Engineer: The target is a helix-turn-helix DNA binding domain protein from unclassified Casjensviridae.

Target sequence: MTKMKNVMNLRRRGFLTEQQVLTAARFKKNPNDFKLAPTLYRTLFDIIVRDIPLETIERERGWPTRSAKLMLSQLLYALEECYGWWIGEDPQPESDTVRKLSDDLKFVTGQDDQRVPKLIEEFGFTPKEARLFVILSDNPGKVFSKETLIRRLYHGQSEDEIPETKIVDVFICKMRKKLPEDFRITTHWGEGYSFRVESKEAAA

Starting binder: MLNEKFLKKFKENPGELNESYFESEDNLIEAAEFISEEAGGIPKEKVKLMVKQALEDPKARKRFLRFFLRVLIVAIILDSQ

Analyst: All structures and binding effects here are computed predictions, not measurements.

Engineer: What does Ile77 to Tyr do in the binder's fifth helix?

Analyst: It is predicted to diminish binding. Ile77 nestles among target Trp63, Ser67, Met71 and Val108. Tyrosine hydrogen-bonds to Ser67 but loses Trp63 and Val108, probably a poor trade at a largely nonpolar patch. The starting design remains the parent, the best so far, on which each step builds.

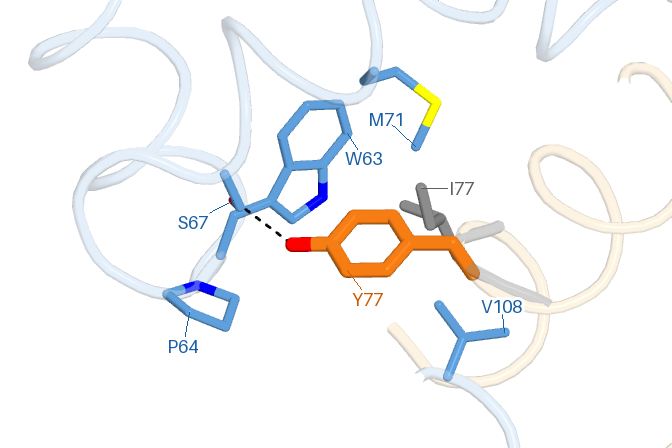
Ile77 to Tyr, with the old side chain gray, the new one orange, and target Trp63, Ser67, Met71 and Val108 blue. These views use one predicted model apiece and draw its polar contacts as dashes; some don't hold up in repeat predictions, and the text doesn't count them.

Engineer: How about Leu55 to Asp in helix 4, with Leu78 to Ile in helix 5?

Analyst: Predicted binding is about the same, so neither is kept. Binder position 55 has no lasting contact with the target either way. Isoleucine at 78, similar to leucine in size and hydrophobicity, still touches target Thr39 and Met71.

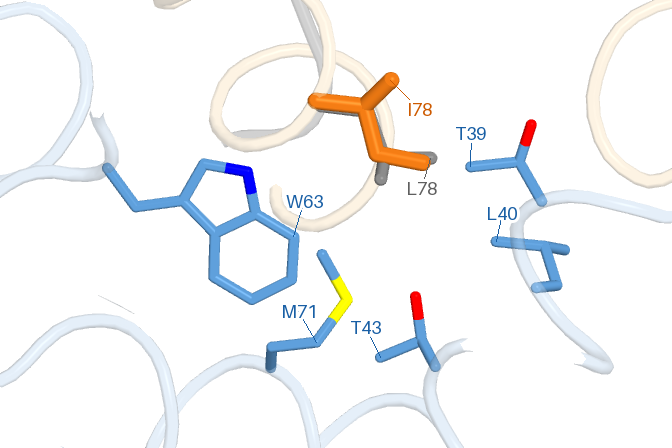
Leu78 to Ile beside target Thr39 and Met71.

Engineer: And Arg70 to Lys, in helix 5?

Analyst: Predicted affinity falls, and arginine stays. Both side chains lie against target Gln74, Tyr77 and Leu101. Lysine gains a salt bridge to target Asp96 but lacks arginine's hydrogen bond to Gln74, and binder Ala39 loses its backbone bond to target Ala37. Positive charge alone seems insufficient.

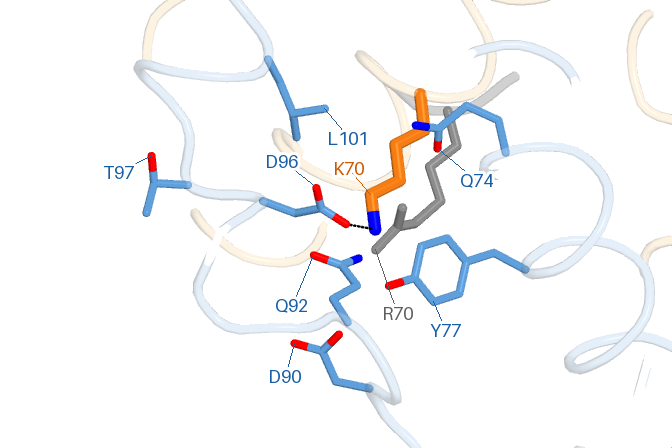
Arg70 to Lys with target Gln74, Tyr77, Asp96 and Leu101.

Engineer: What about Arg70 to Met?

Analyst: Predicted binding is far weaker, so the edit is dropped. Methionine is long but has neither arginine's charge nor its hydrogen-bond donors. That may be the cause, but this binder cannot be placed reliably on the target, so its contacts are unknown.

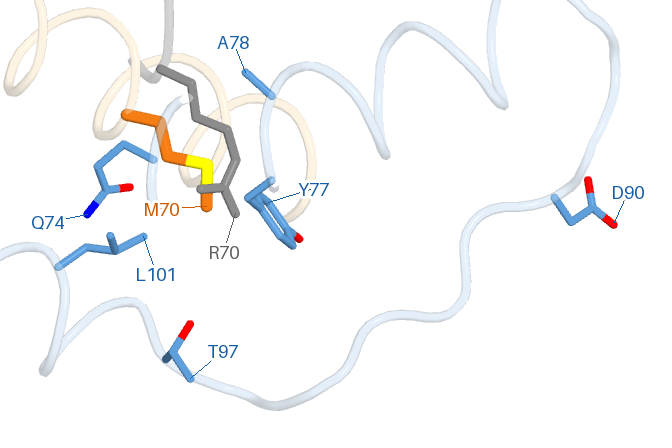
Arg70 to Met with target Gln74, Tyr77 and Leu101.

Engineer: The next step is Ala39 to Val, in helix 3.

Analyst: That is predicted to boost binding, and this design becomes the parent. Both residues make the same backbone hydrogen bond with target Ala37. Valine offers more nonpolar surface, but no new contact explains the gain.

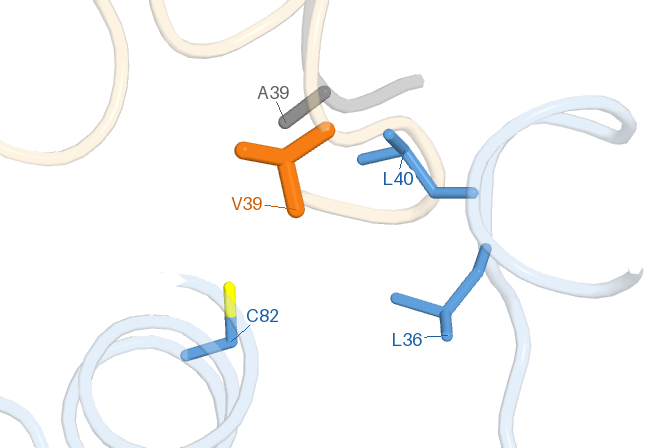
Ala39 to Val near target Leu36, Leu40 and Cys82.

Engineer: What happens with Glu37 to Ala in helix 3, plus Arg63 to Lys in helix 5?

Analyst: Predicted affinity hardly moves, and the parent stands. Binder position 37 only grazes the target in either form. Lys63 gives up arginine's salt bridge to target Glu81, while binder Arg70 gains one to target Asp96, which might compensate.

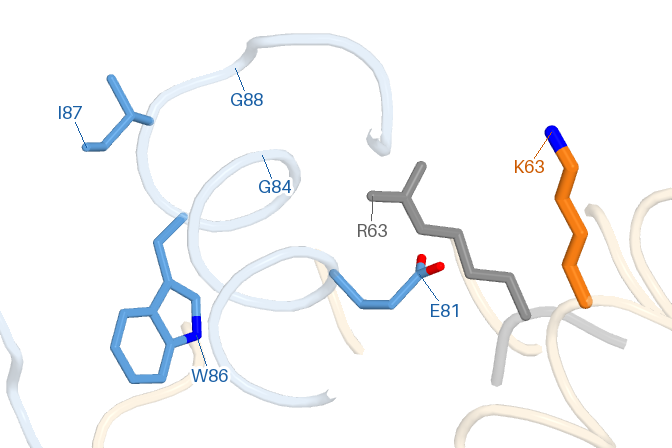
Arg63 to Lys near target Glu81 and Trp86.

Engineer: And Pro14 to Met in a loop, with Lys46 to Val in helix 4?

Analyst: The pair is expected to make little difference and is left behind. Met14 keeps proline's contacts with target Leu105 and Gln111 and adds Lys106 and Thr109. Val46 meets target Trp86, where lysine merely brushed Cys82. Binder Lys11 meanwhile leaves target Thr109. Added contacts need not raise predicted affinity.

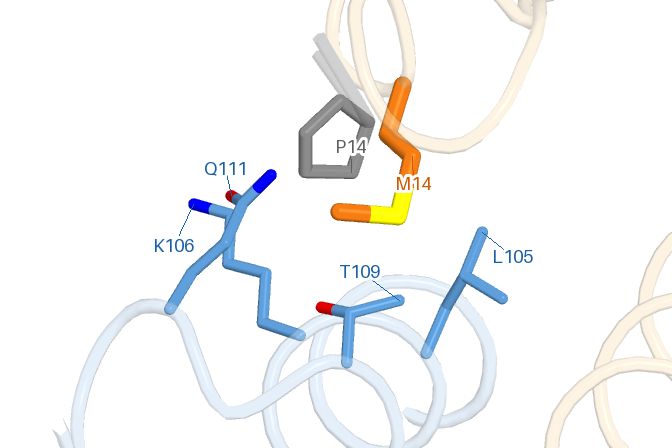
Pro14 to Met with target Leu105, Lys106, Thr109 and Gln111.

Engineer: How does Ile73 to Tyr fare in helix 5?

Analyst: It is expected to hurt, so isoleucine stays. Ile73 fits against target Leu70, Asp104, Leu105 and Val108. Tyrosine reaches Met71 and Gln74 but loses Leu105, and binder Ile76 comes off target Val108. The bulky ring probably disturbs the helix's fit.

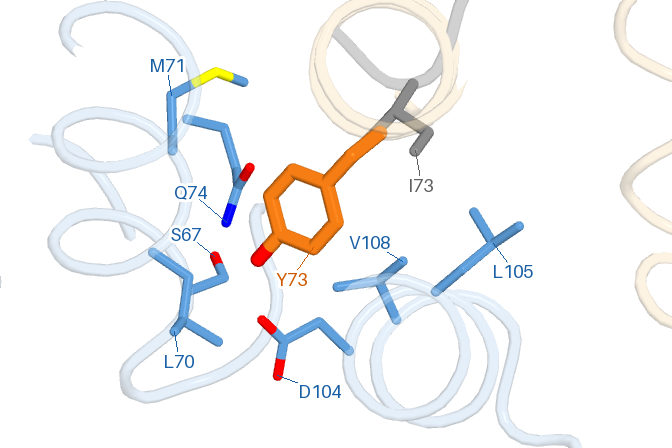
Ile73 to Tyr among target Leu70, Met71, Gln74, Leu105 and Val108.

Engineer: What about reversing a charge, with Arg63 to Glu?

Analyst: Predicted binding is essentially unchanged, and the edit is not kept. The salt bridge to target Glu81 disappears, and the new glutamate only skims target Pro93. As with lysine here, that bridge looks dispensable.

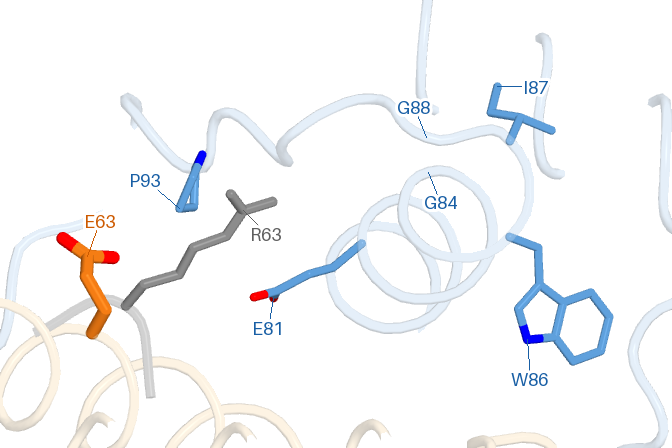
Arg63 to Glu near target Glu81 and Pro93.

Engineer: And its neighbor, Phe64 to Tyr?

Analyst: Predicted affinity stays level, so the parent carries on. Phe64 rests on target Trp85, while tyrosine, with its added hydroxyl, holds no consistent contact. This ring pairing appears to contribute little.

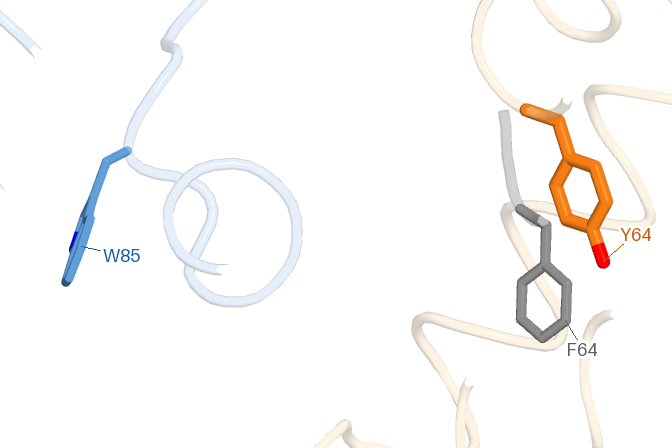
Phe64 to Tyr with target Trp85.

Engineer: What does Leu65 to Pro do in the same helix?

Analyst: It leaves predicted binding much as it was and is not adopted. Leucine's contact with target Val98 is lost, while binder Arg70 gains a salt bridge to target Asp96. Proline usually strains a helix, and the contacts don't clearly explain the tolerance here.

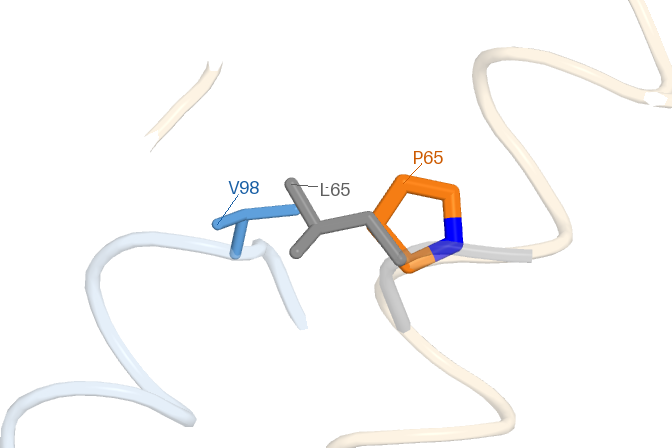
Leu65 to Pro with target Val98.

Engineer: Further along helix 5, what about Ile76 to Met?

Analyst: Predicted affinity rises, and Met76 joins Val39 in the parent. Isoleucine touches target Val108 and Thr109, whereas methionine touches Leu105 and Thr109. Binder Ser80 also meets target Pro64 and hydrogen-bonds to the Gly62 backbone, and binder Arg70 pairs with target Asp96. A flexible, unbranched side chain may let the helix end settle better.

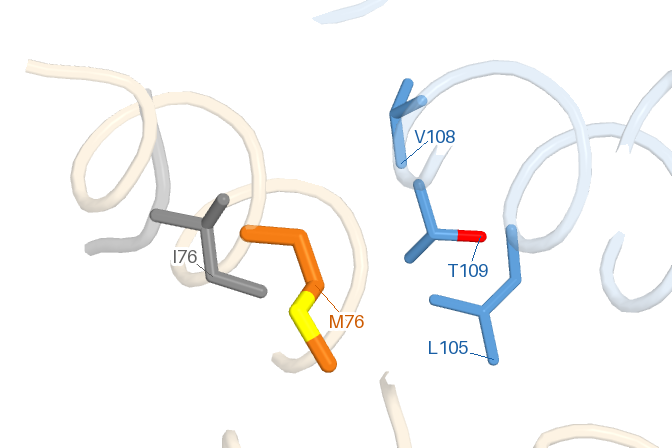
Ile76 to Met beside target Leu105, Val108 and Thr109.

Engineer: This step combines Met50 to Lys in helix 4 and Leu72 to Arg in helix 5.

Analyst: Together they are predicted to diminish binding, and both are dropped. Binder position 50 makes no stable contact before or after, and Arg72 still touches target Leu105. But the binder shifts, gaining contacts with target Trp85 and losing its backbone bond to target Ala37. A charge may sit poorly against nonpolar Leu105, though either edit could be responsible.

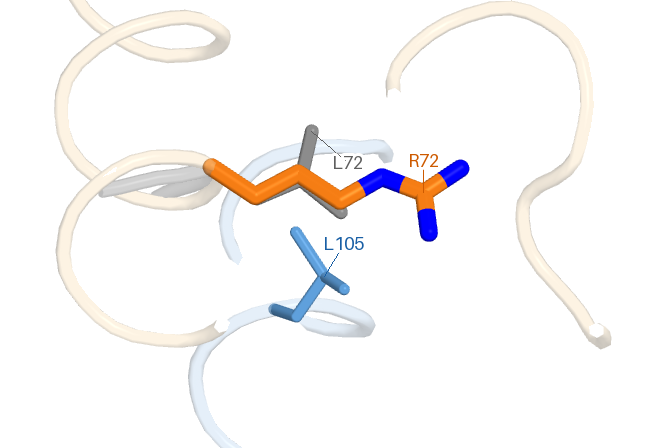
Leu72 to Arg with target Leu105.

Engineer: And Gln81 to Tyr, at the binder's C-terminus?

Analyst: Predicted binding is weaker, so glutamine remains. Gln81 lies against target Arg61 and hydrogen-bonds to its backbone. Tyrosine loses both interactions and scarcely reaches target Gly62, while binder Leu78 parts from target Trp63. The slimmer amide seems better suited to that loop.

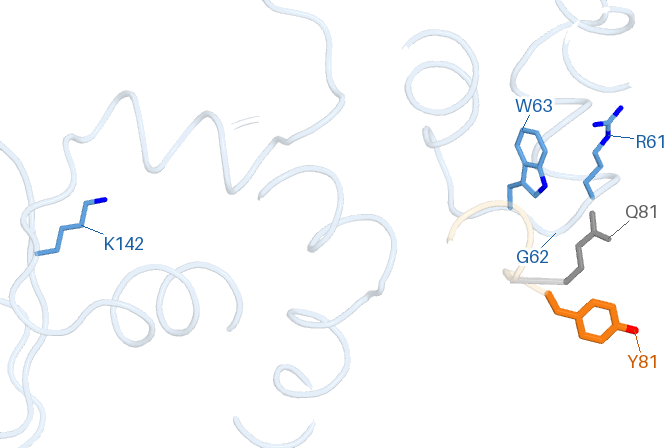
Gln81 to Tyr near target Arg61, Gly62 and Trp63.

Engineer: What about Gly41 to Glu, in the loop after helix 3?

Analyst: It is expected neither to help nor to hurt, and the parent stays. Both residues only brush target Lys35, and no salt bridge forms despite the new negative charge.

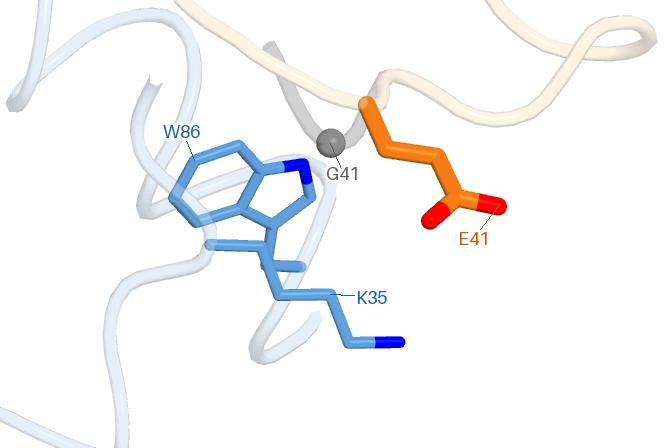
Gly41 to Glu near target Lys35 and Trp86.

Engineer: How do Lys11 to Asn in helix 1 and Val39 to Leu in helix 3 fare together?

Analyst: Predicted binding is stronger, and both enter the parent. Lys11 touches target Thr109 and has a backbone hydrogen bond to Gln111, while Asn11 bonds to Gln111 through its side chain. Leu39 retains the backbone bond to target Ala37 and, being longer, reaches target Ala78. Elsewhere, binder Arg63 gains a salt bridge to target Asp90, and binder Gln81 loses its bond to target Arg61. Neither edit can be credited alone.

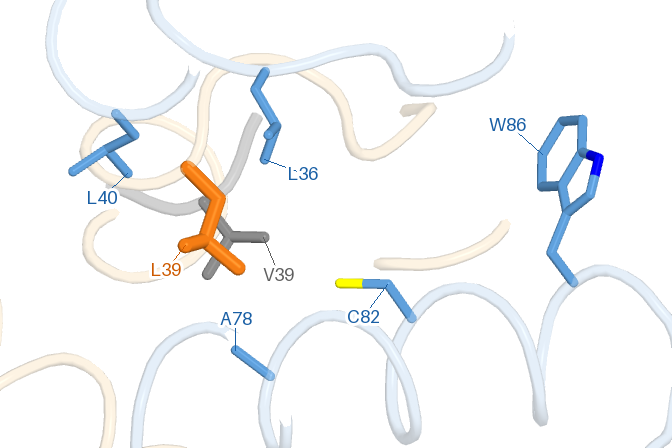
Val39 to Leu among target Leu36, Leu40, Ala78 and Cys82.

Engineer: And Arg70 to Leu, on this parent?

Analyst: Predicted affinity falls sharply, so arginine is retained. Leucine still touches target Gln74 and Tyr77, but cannot hydrogen-bond to Gln74 and no longer reaches Leu101. The binder's links from Asn11 to target Gln111 and from Arg63 to target Asp90 also go. Since lysine costs less than methionine or leucine, charge and hydrogen bonding probably both matter here.

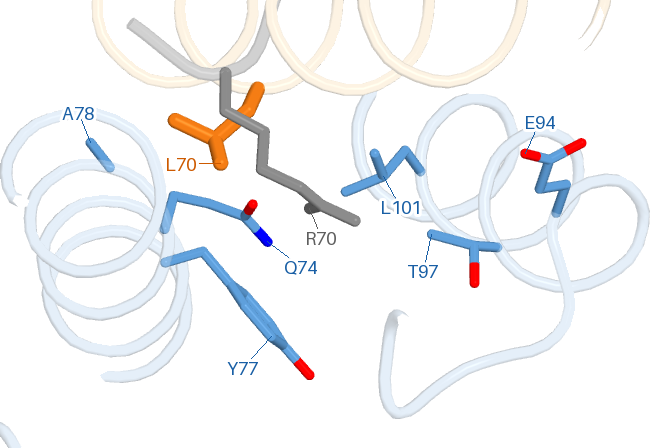
Arg70 to Leu with target Gln74, Tyr77 and Leu101.

Engineer: Which design is best overall?

Analyst: The one carrying Lys11 to Asn, Ala39 to Leu by way of valine, and Ile76 to Met. Its predicted binding is far stronger than the start's, and its interface is modelled with confidence.

Final binder: MLNEKFLKKFNENPGELNESYFESEDNLIEAAEFISEELGGIPKEKVKLMVKQALEDPKARKRFLRFFLRVLIVAMILDSQ

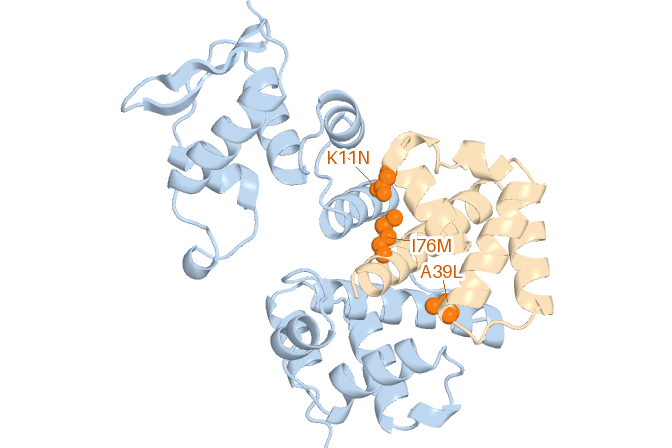
The final complex, with the target pale blue, the binder pale orange, and side chains that differ from the start as orange spheres.

Engineer: So what does this target want from a binder?

Analyst: The predictions favor a helix with an aliphatic face, here binder Leu69, Leu72, Ile73, Val74, Met76, Ile77 and Leu78, covering the target around Trp63, Met71, Leu101, Leu105 and Val108. On that helix they favor arginine at 70, hydrogen-bonded to target Gln74, isoleucine over tyrosine at 73 and 77, and methionine at 76. Binder position 39 suits a nonpolar residue larger than alanine, with leucine favored in combination with Asn11.

They argue against replacing binder Arg70, especially with a nonpolar residue, against tyrosine at 73, 77 or 81, and against Lys50 paired with Arg72. The edits tried at binder positions 14, 37, 41, 46, 55, 63, 64, 65 and 78, some only in pairs, leave predicted binding about the same.